# Mutating a nanobody against a Xanthomonadales diphosphokinase

The target is 2-amino-4-hydroxy-6-hydroxymethyldihydropteridine diphosphokinase from Xanthomonadales.

Target sequence: MTSSWLLMLGSNLDGDERVHAALAALRMLGPAKFVTTIRRLPAHGDASAPDFHNVLVTLESGRDRAALVADLKRIEHELGRVHGSGRVAIDIDLLARRDGVRWLADPHATEKGDLDQPPARVLLREAGIAVEA

Starting nanobody, numbered sequentially along the chain: QVQLVESGGGLVQPGGSLRLSCAASGFSIKYVIVGWYRQAPGKQRELVARFAVLIITEYADSVKGRFTISGDNAKNTVYLQMNSLKPEDTAVYYCNAEGLPLSPGEEDEDYWGQGTQVTVSS

Co-folded model of the target and the binder:
């Protein structure tokens, strides 16, 4: 059984290059596509840090949540290990799972409050996506 | 303009090796899934190997341990090293790029090379 998952990609290194690389890696797991533009947004809580490039994507996968999270962490690790003189930062955050016509919040994302923070808040508004508890 | 040009096919004895090359132009191989497919006479085209970002790989079960996909970002070229070749590997091998363009609201397209023949003598 295949589920639709809502993910947020983010990087503050090398412009939007890492975000495109992450999408290509996600497509190895299943059909994946952008559902927003790639937004350049200030780093949360630190005006001196480089801006992030953030985007929402959907991923279709038959894996359960635990298996999916393991795959996402593996992708983050693999993409981080090829950077040159500095670390390549790429975050892949699991925000929600599709249930019928609704998006249900991921329990971990809810615990962390990520859905109410920039950049998720900005991107969810752009996509017209409401995420429910 | 997207182009994929395969080379390196030929005739080889069972147990032998070949290295296929796919020179890409019009896009960077490090931002897409690039791979190799093959089609034997009378059969459907099937996945052999593909990778994303020059690192994350997938292989058909029938070639695991024998074939290796790799890339050279500076030459924008993807390779397939084929070892321990068997008569069953005889096919036309095609290079493929998946999911172009990579933008919201645009249809993704797959691009294919012209193919290169691999014949394992039997």
């Amino acid at each position: 059984m295949t589920s639709s998952w809502l993910l947020m990609l983010g990087s503050n290194l090398d412009g939007d290059e890492r975000v495109h690389a992450a999408l290509a890696a996600l497509r190895m797991l299943g059909p994946a596509k952008f559902v927003t533009t790639i937004r350049r947004l200030p780093a949360h809580g630190d005006a001196s840090a480089p801006d992030f490039h953030n985007v929402l994507v959907t991923l279709e996968s038959g894996r359960d949540r635990a298996a999916l999270v393991a795959d996402l962490k593996r992708i983050e690790h693999e993409l981080g290990r090829v950077h040159g003189s500095g670390r390549v930062a790429i975050d892949i955050d699991l925000l929600a799972r599709r249930d019928g016509v609704r998006w249900l919040a991921d329990p971990h994302a809810t615990e962390k409050g990520d859905l109410d923070q920039p950049p998720a808040r900005v991107l969810l508004r752009e996509a017209g996506i409401a995420v429910e508890a | 303009q997207v182009q994929l040009v395969e080379s390196g096919g030929g005739l080889v004895q069972p147990g032998g090796s070949l290295r296929l090359s796919c020179a890409a132009s019009g896009f960077s191989i490090k931002y897409v899934i690039v791979g190799w497919y093959r089609q034997a006479p009378g059969k459907q085209r099937e996945l052999v190997a593909r990778f994303a970002v020059l690192i994350i790989t997938e292989y058909a079960d029938s070639v695991k341990g024998r074939f290796t996909i790799s890339g050279d970002n500076a030459k924008n070229t993807v390779y397939l090293q084929m070892n321990s070749l068997k008569p069953e590997d005889t096919a036309v091998y095609y290079c493929n790029a998946e999911g172009l363009p990579l933008s919201p609201g645009e249809e993704d397209e797959d691009y294919w090379g012209q193919g290169t023949q691999v014949t394992v003598s039997s």

Every structure here, and every gain, loss or tie in binding, is a computational estimate rather than a measurement.

## Design 1: Thr33, Asn103 and Leu104

Q: Should I prioritize a binder with threonine in place of Ile33, asparagine in place of Ser103 and leucine in place of Pro104?

A: No, predicted binding falls far below the starting design, which remains our baseline. There, binder Ile33 rests against target Arg27 and Met28, binder Pro104 meets target Phe34 and Thr36, and binder Ser103 has no lasting partner. The mutant cannot be placed reliably. Disturbed packing is a plausible cause, but no single mutation can be blamed.

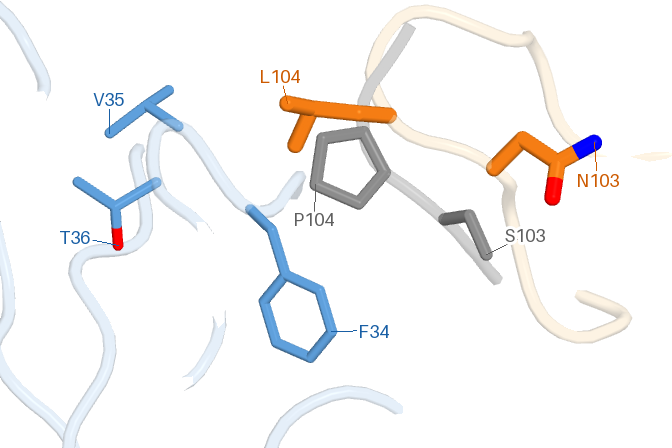
Leucine in place of Pro104 and asparagine in place of Ser103 near target Phe34, Val35 and Thr36, with old side chains gray, new ones orange and target residues blue. These views use one predicted model apiece and draw its polar contacts as dashes; the discussion ignores those that don't recur across predictions.

## Design 2: Asn57 and Ala104

Q: With asparagine in place of Thr57 and alanine in place of Pro104, is the binder stronger or weaker than the baseline?

A: Weaker, by prediction, so neither mutation stays. Binder Thr57 only grazes target Met28, whereas the proline lies against target Phe34 and Thr36. Losing its rigid ring may loosen the binder's CDR3 loop, though there is no dependable model of the mutant complex to check.

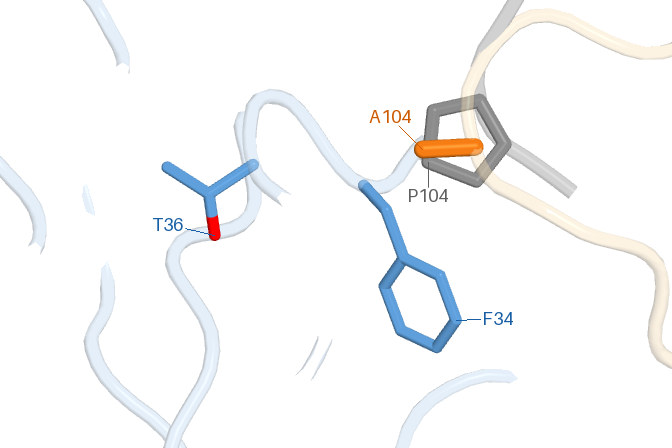
Alanine in place of Pro104, near target Phe34 and Thr36.

## Design 3: Val33, Pro100 and His108

Q: Is my colleague right that valine in place of Ile33, proline in place of Leu100 and histidine in place of Asp108 weaken binding?

A: No, predicted binding is stronger, and this becomes the baseline. The smaller valine keeps target Met28 and exchanges target Arg27 for Ala24. Binder His108 leans against target Arg27, where aspartate forms a salt bridge. Binder Lys30 loses its bridge to target Glu17.

Neither residue at binder position 100 holds the target, but neighboring Pro101 now meets target Leu23 and Phe34, and binder Pro104 reaches target Thr37. The new proline may shape the loop, although the credit belongs to the mutations as a group.

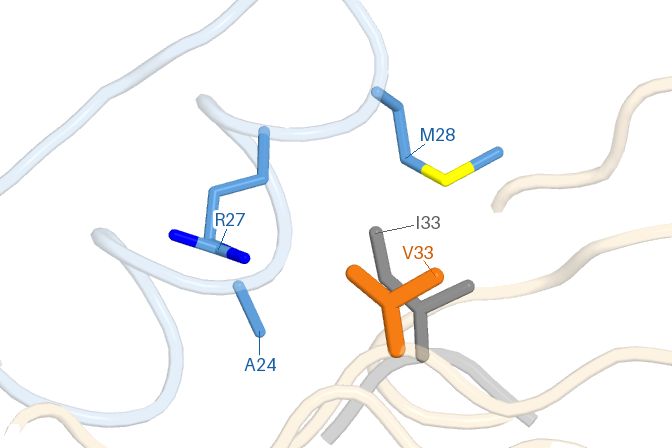
Valine in place of Ile33, near target Ala24, Arg27 and Met28.

## Design 4: His31, Ala33 and Ile51

Q: Which direction does binding move with histidine in place of Tyr31, alanine in place of Val33 and isoleucine in place of Phe51?

A: Sharply downward in the prediction, so the baseline stands. Binder Tyr31 hydrogen-bonds to target Glu17 and lies against His20, while binder Phe51 only brushes target Met28. Alanine may be too small to cover target Ala24 and Met28 as valine does, but no reliable complex emerges to confirm this.

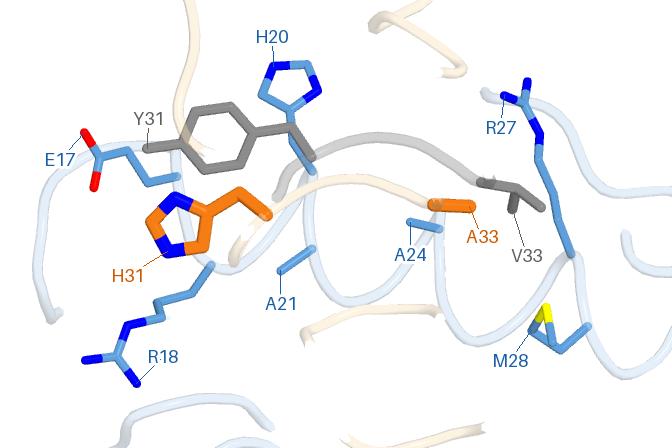
Histidine in place of Tyr31 and alanine in place of Val33, near target Glu17, His20, Ala24 and Met28.

## Design 5: Ile31, Phe33 and Gly52

Q: Does a binder with isoleucine in place of Tyr31, phenylalanine in place of Val33 and glycine in place of Ala52 deserve priority?

A: No, set it aside, as expected binding drops steeply. Isoleucine cannot make tyrosine's hydrogen bond to target Glu17. Binder Val33 and Ala52 both fit against target Ala24 and Met28, so phenylalanine could crowd that helix while glycine leaves a gap. These are inferences, since the mutant's placement is uncertain.

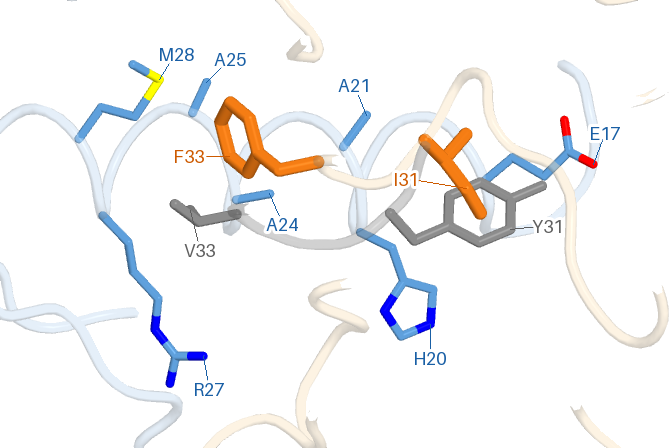
Isoleucine in place of Tyr31 and phenylalanine in place of Val33, near target Glu17, His20, Ala24 and Met28.

## Design 6: Leu51, Trp52 and Val58

Q: Which better describes the binder with leucine in place of Phe51, tryptophan in place of Ala52 and valine in place of Glu58: stronger or weaker?

A: Far weaker, as modelled, and the baseline holds. Binder Phe51 and Glu58 hardly reach target Met28, but binder Ala52 sits directly on the helix. Tryptophan probably lacks room there, though it is not tested alone and no trustworthy arrangement is found.

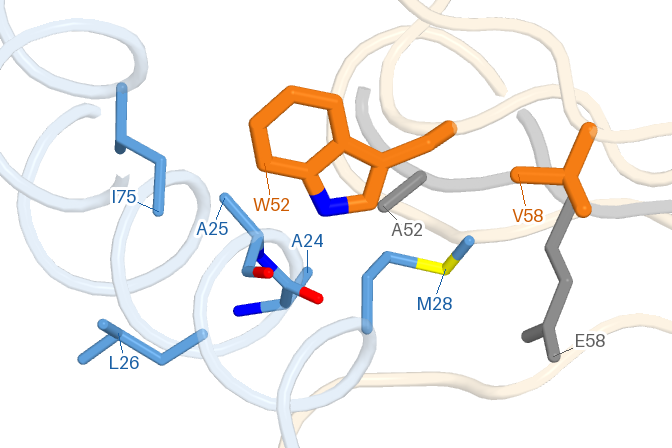
Tryptophan in place of Ala52 and valine in place of Glu58, near target Ala24, Ala25, Met28 and Ile75.

## Design 7: Ala58, Ala104 and Ala105

Q: My colleague expects poorer binding with alanine in place of each of Glu58, Pro104 and Gly105. What is your opinion?

A: The prediction agrees with your colleague, so we keep the baseline. Binder position 58 skims target Met28 either way. Binder Pro104 covers target Val35, Thr36 and Thr37, and binder Gly105 hydrogen-bonds to target Phe34, backbone to backbone. As alanines, neither keeps a steady contact, suggesting that this stretch needs the backbone shape proline and glycine allow.

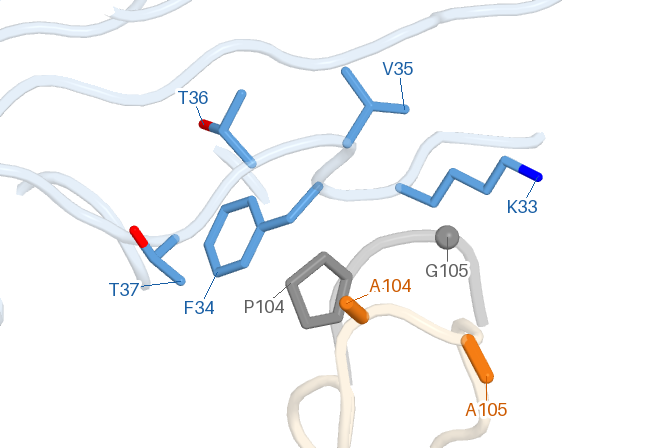
Alanine in place of Pro104 and of Gly105, with target Lys33 through Thr37.

## Design 8: Gln33

Q: Which way does binding move with glutamine in place of Val33?

A: Downward, by computation, so valine stays. Glutamine keeps target Met28 but loses Ala24, and binder Tyr31 loses its hydrogen bond to target Glu17. New contacts from binder Ala52 to target Ala25 and from binder Ile56 to target Ile75 do not compensate. A long polar side chain seems ill suited to this nonpolar patch.

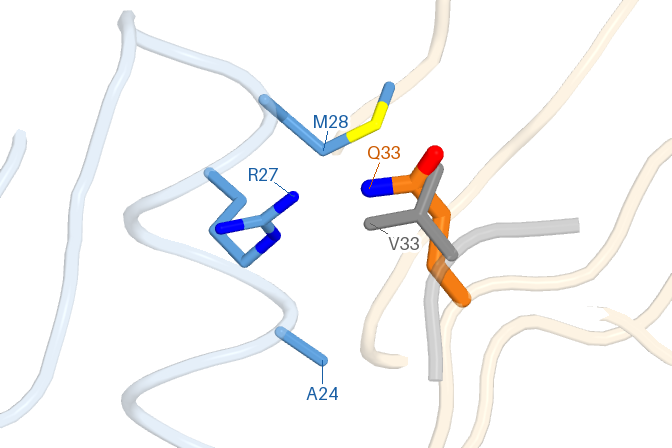
Glutamine in place of Val33, near target Ala24, Arg27 and Met28.

## Design 9: Asn31 and Gly54

Q: Should I prioritize asparagine in place of Tyr31 together with glycine in place of Leu54?

A: Yes, predicted binding rises, and both mutations enter the baseline. Asparagine gives up tyrosine's hydrogen bond and packing, only skimming target Glu17, His20, Ala21 and Ala24. However, binder Lys30 regains its salt bridge with target Glu17, perhaps helped by a smaller neighbor. Binder position 54 has no steady partner before or after, so the contacts explain the gain only partly.

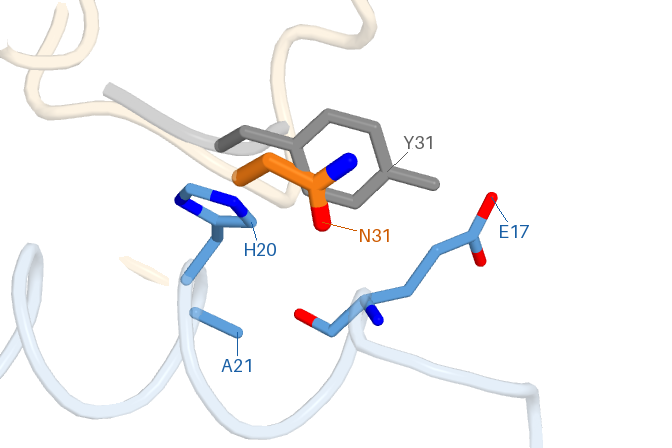
Asparagine in place of Tyr31, near target Glu17, His20 and Ala21.

## Design 10: His31, Phe32 and Leu58

Q: Do histidine in place of Asn31, phenylalanine in place of Val32 and leucine in place of Glu58 make a stronger binder or a weaker one?

A: A weaker one is predicted, and the baseline is unchanged. Histidine adds a hydrogen bond to target Glu17 and packing against His20, while binder positions 32 and 58 remain peripheral. Binder Ala52 trades target Met28 for Ala25, binder Ile55 gains target Ala25 and Leu79, and binder His108 loses a hydrogen bond to target Arg27. These mixed changes give no clear cause.

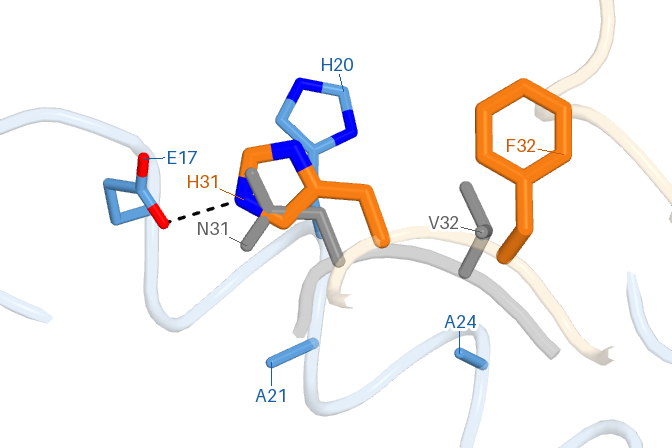
Histidine in place of Asn31 and phenylalanine in place of Val32, near target Glu17, His20, Ala21 and Ala24.

## Design 11: Lys105

Q: Is it true, as my colleague thinks, that lysine in place of Gly105 gives poorer binding?

A: Yes, computed binding declines, so glycine stays. The backbone hydrogen bond to target Phe34 disappears, and lysine finds no lasting partner. Binder Val33 and Arg50 gain contacts with target Arg27, but these fall short. Glycine probably permits a bend or close approach that a side chain hinders.

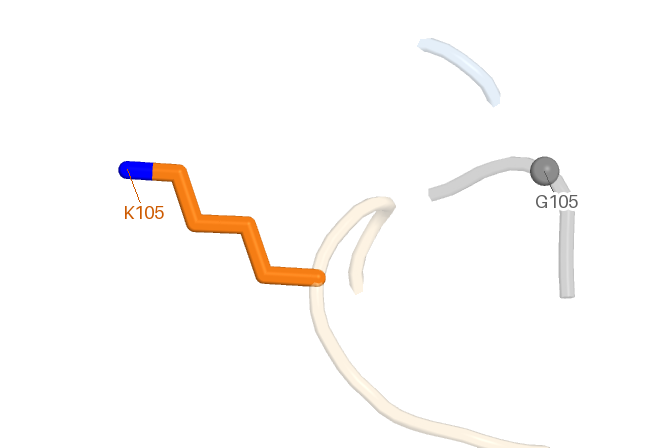
Lysine in place of Gly105, with the old binder laid onto the new pose and no target residue close enough to draw.

## Design 12: Leu33 and Leu56

Q: Where does binding go with leucine in place of both Val33 and Ile56?

A: Downward in the model, so neither is kept. Binder Leu33 holds target Met28 but swaps Ala24 for Arg27. Binder Leu56 retains target Ala25 and Met28 and adds Arg74 and Ile75. Binder Ile55 also gains packing, but binder Ala52 shifts from target Met28 to Ala25, and binder His108 loses its hydrogen bond to target Arg27. Extra bulk at position 33 may shift the fit, though either mutation could be responsible.

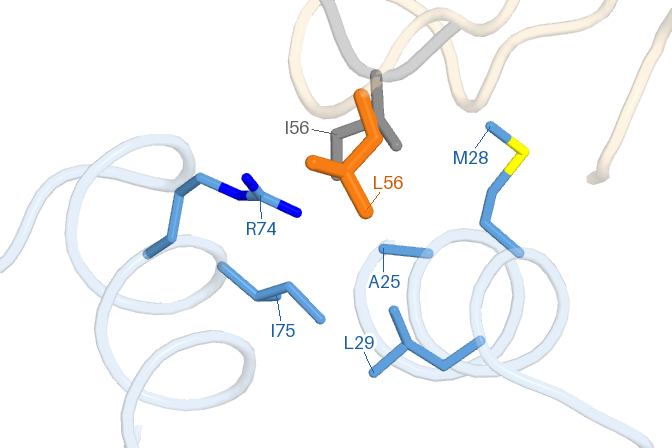
Leucine in place of Ile56, near target Ala25, Met28, Arg74 and Ile75.

## Design 13: Val55

Q: Should valine in place of Ile55 be a priority when I choose binders to make?

A: Yes, binding is predicted to rise, and this becomes the baseline. Isoleucine rests on target Glu78, whereas valine also reaches target Ala25, Ile75 and Leu79. The shorter side chain appears to settle between the helices. Binder Ala52 moves from target Met28 to Ala25, binder Ile56 moves from target Ala25 to Leu29, and binder Glu107 gains a salt bridge with target Lys33.

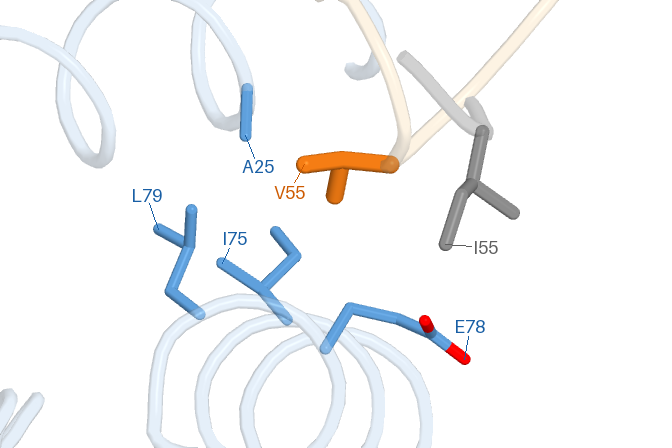
Valine in place of Ile55, near target Ala25, Ile75, Glu78 and Leu79.

## Design 14: Arg30

Q: Is the binder with arginine in place of Lys30 stronger or weaker than the baseline?

A: Neither, as predicted binding is about the same, and lysine stays. In this baseline it only brushes target Glu17 and Ala21, while arginine forms a salt bridge with that glutamate. The cost of shedding water from the charges may cancel the attraction.

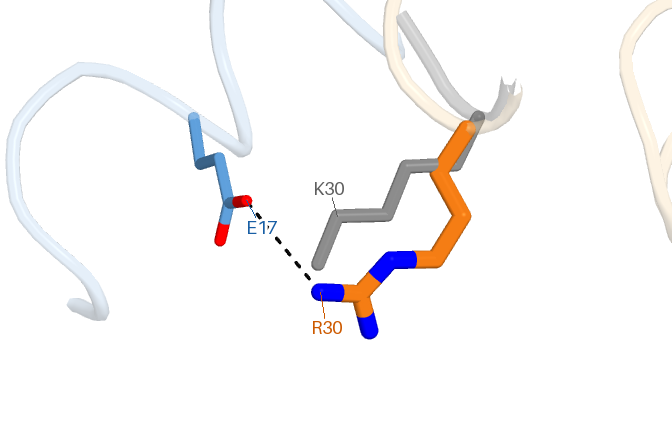
Arginine in place of Lys30, near target Glu17.

## Design 15: Lys56, Ile57 and Ala105

Q: Is my colleague right that lysine in place of Ile56, isoleucine in place of Thr57 and alanine in place of Gly105 reduce binding?

A: Yes, the predicted loss is large, and the baseline stands. Binder Ile56 sits among target Met28, Leu29 and Ile75, a likely poor home for a charge, while binder Thr57 is peripheral. Alanine may also disrupt the glycine's backbone hydrogen bonds to target Lys33 and Phe34. The mutant has no reliable placement, and these effects cannot be separated.

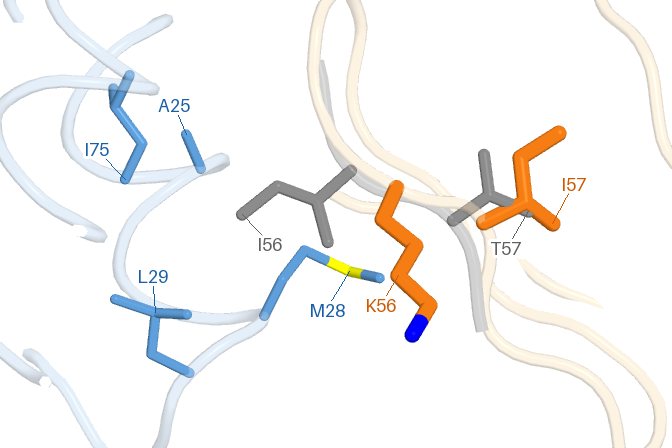
Lysine in place of Ile56 and isoleucine in place of Thr57, near target Ala25, Met28, Leu29 and Ile75.

## The resulting nanobody

Design 13 is the best overall, with predicted binding far above the start. It carries Asn31, Val33, Gly54, Val55, Pro100 and His108.

Final sequence: QVQLVESGGGLVQPGGSLRLSCAASGFSIKNVVVGWYRQAPGKQRELVARFAVGVITEYADSVKGRFTISGDNAKNTVYLQMNSLKPEDTAVYYCNAEGPPLSPGEEHEDYWGQGTQVTVSS

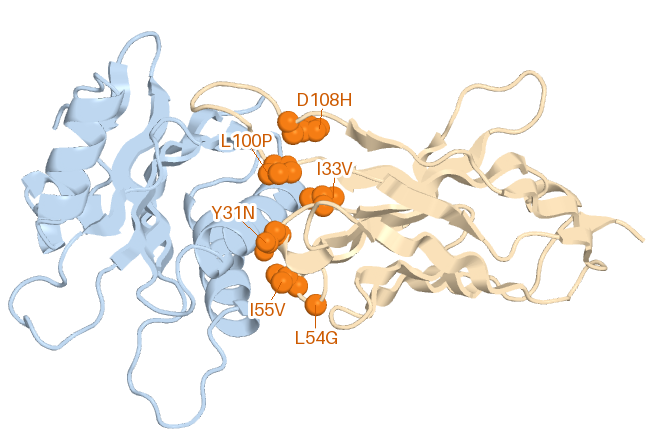
The final complex, with the target pale blue, the binder pale orange and side chains that differ from the start as orange spheres.

## What this target wants from a binder

Against the target's helices, the predictions favor compact nonpolar side chains. Binder Val33 and Ala52 cover the patch formed by target Ala24, Ala25 and Met28, with binder Arg50 also against the methionine. Binder Val55 and Ile56 extend the packing to target Leu29, Ile75 and Leu79. Valine at 55 is the only gain traced to a single mutation.

Along target Lys33 to Thr37, they favor a CDR3 with prolines at 101 and 104 for packing and glycine at 105 for backbone hydrogen bonds. Polar residues complete the modelled interface: binder Asn31 hydrogen-bonds to target Glu17 in the final complex, binder Glu107 pairs with target Lys33, and binder His108 rests against target Arg27.

The predictions argue against glutamine at binder position 33 and lysine at 105. Less directly, combined mutations warn against other sizes at 33 and 52, a charge at 56 and replacing Pro104. An added hydrogen bond or salt bridge to target Glu17 does not guarantee better predicted binding.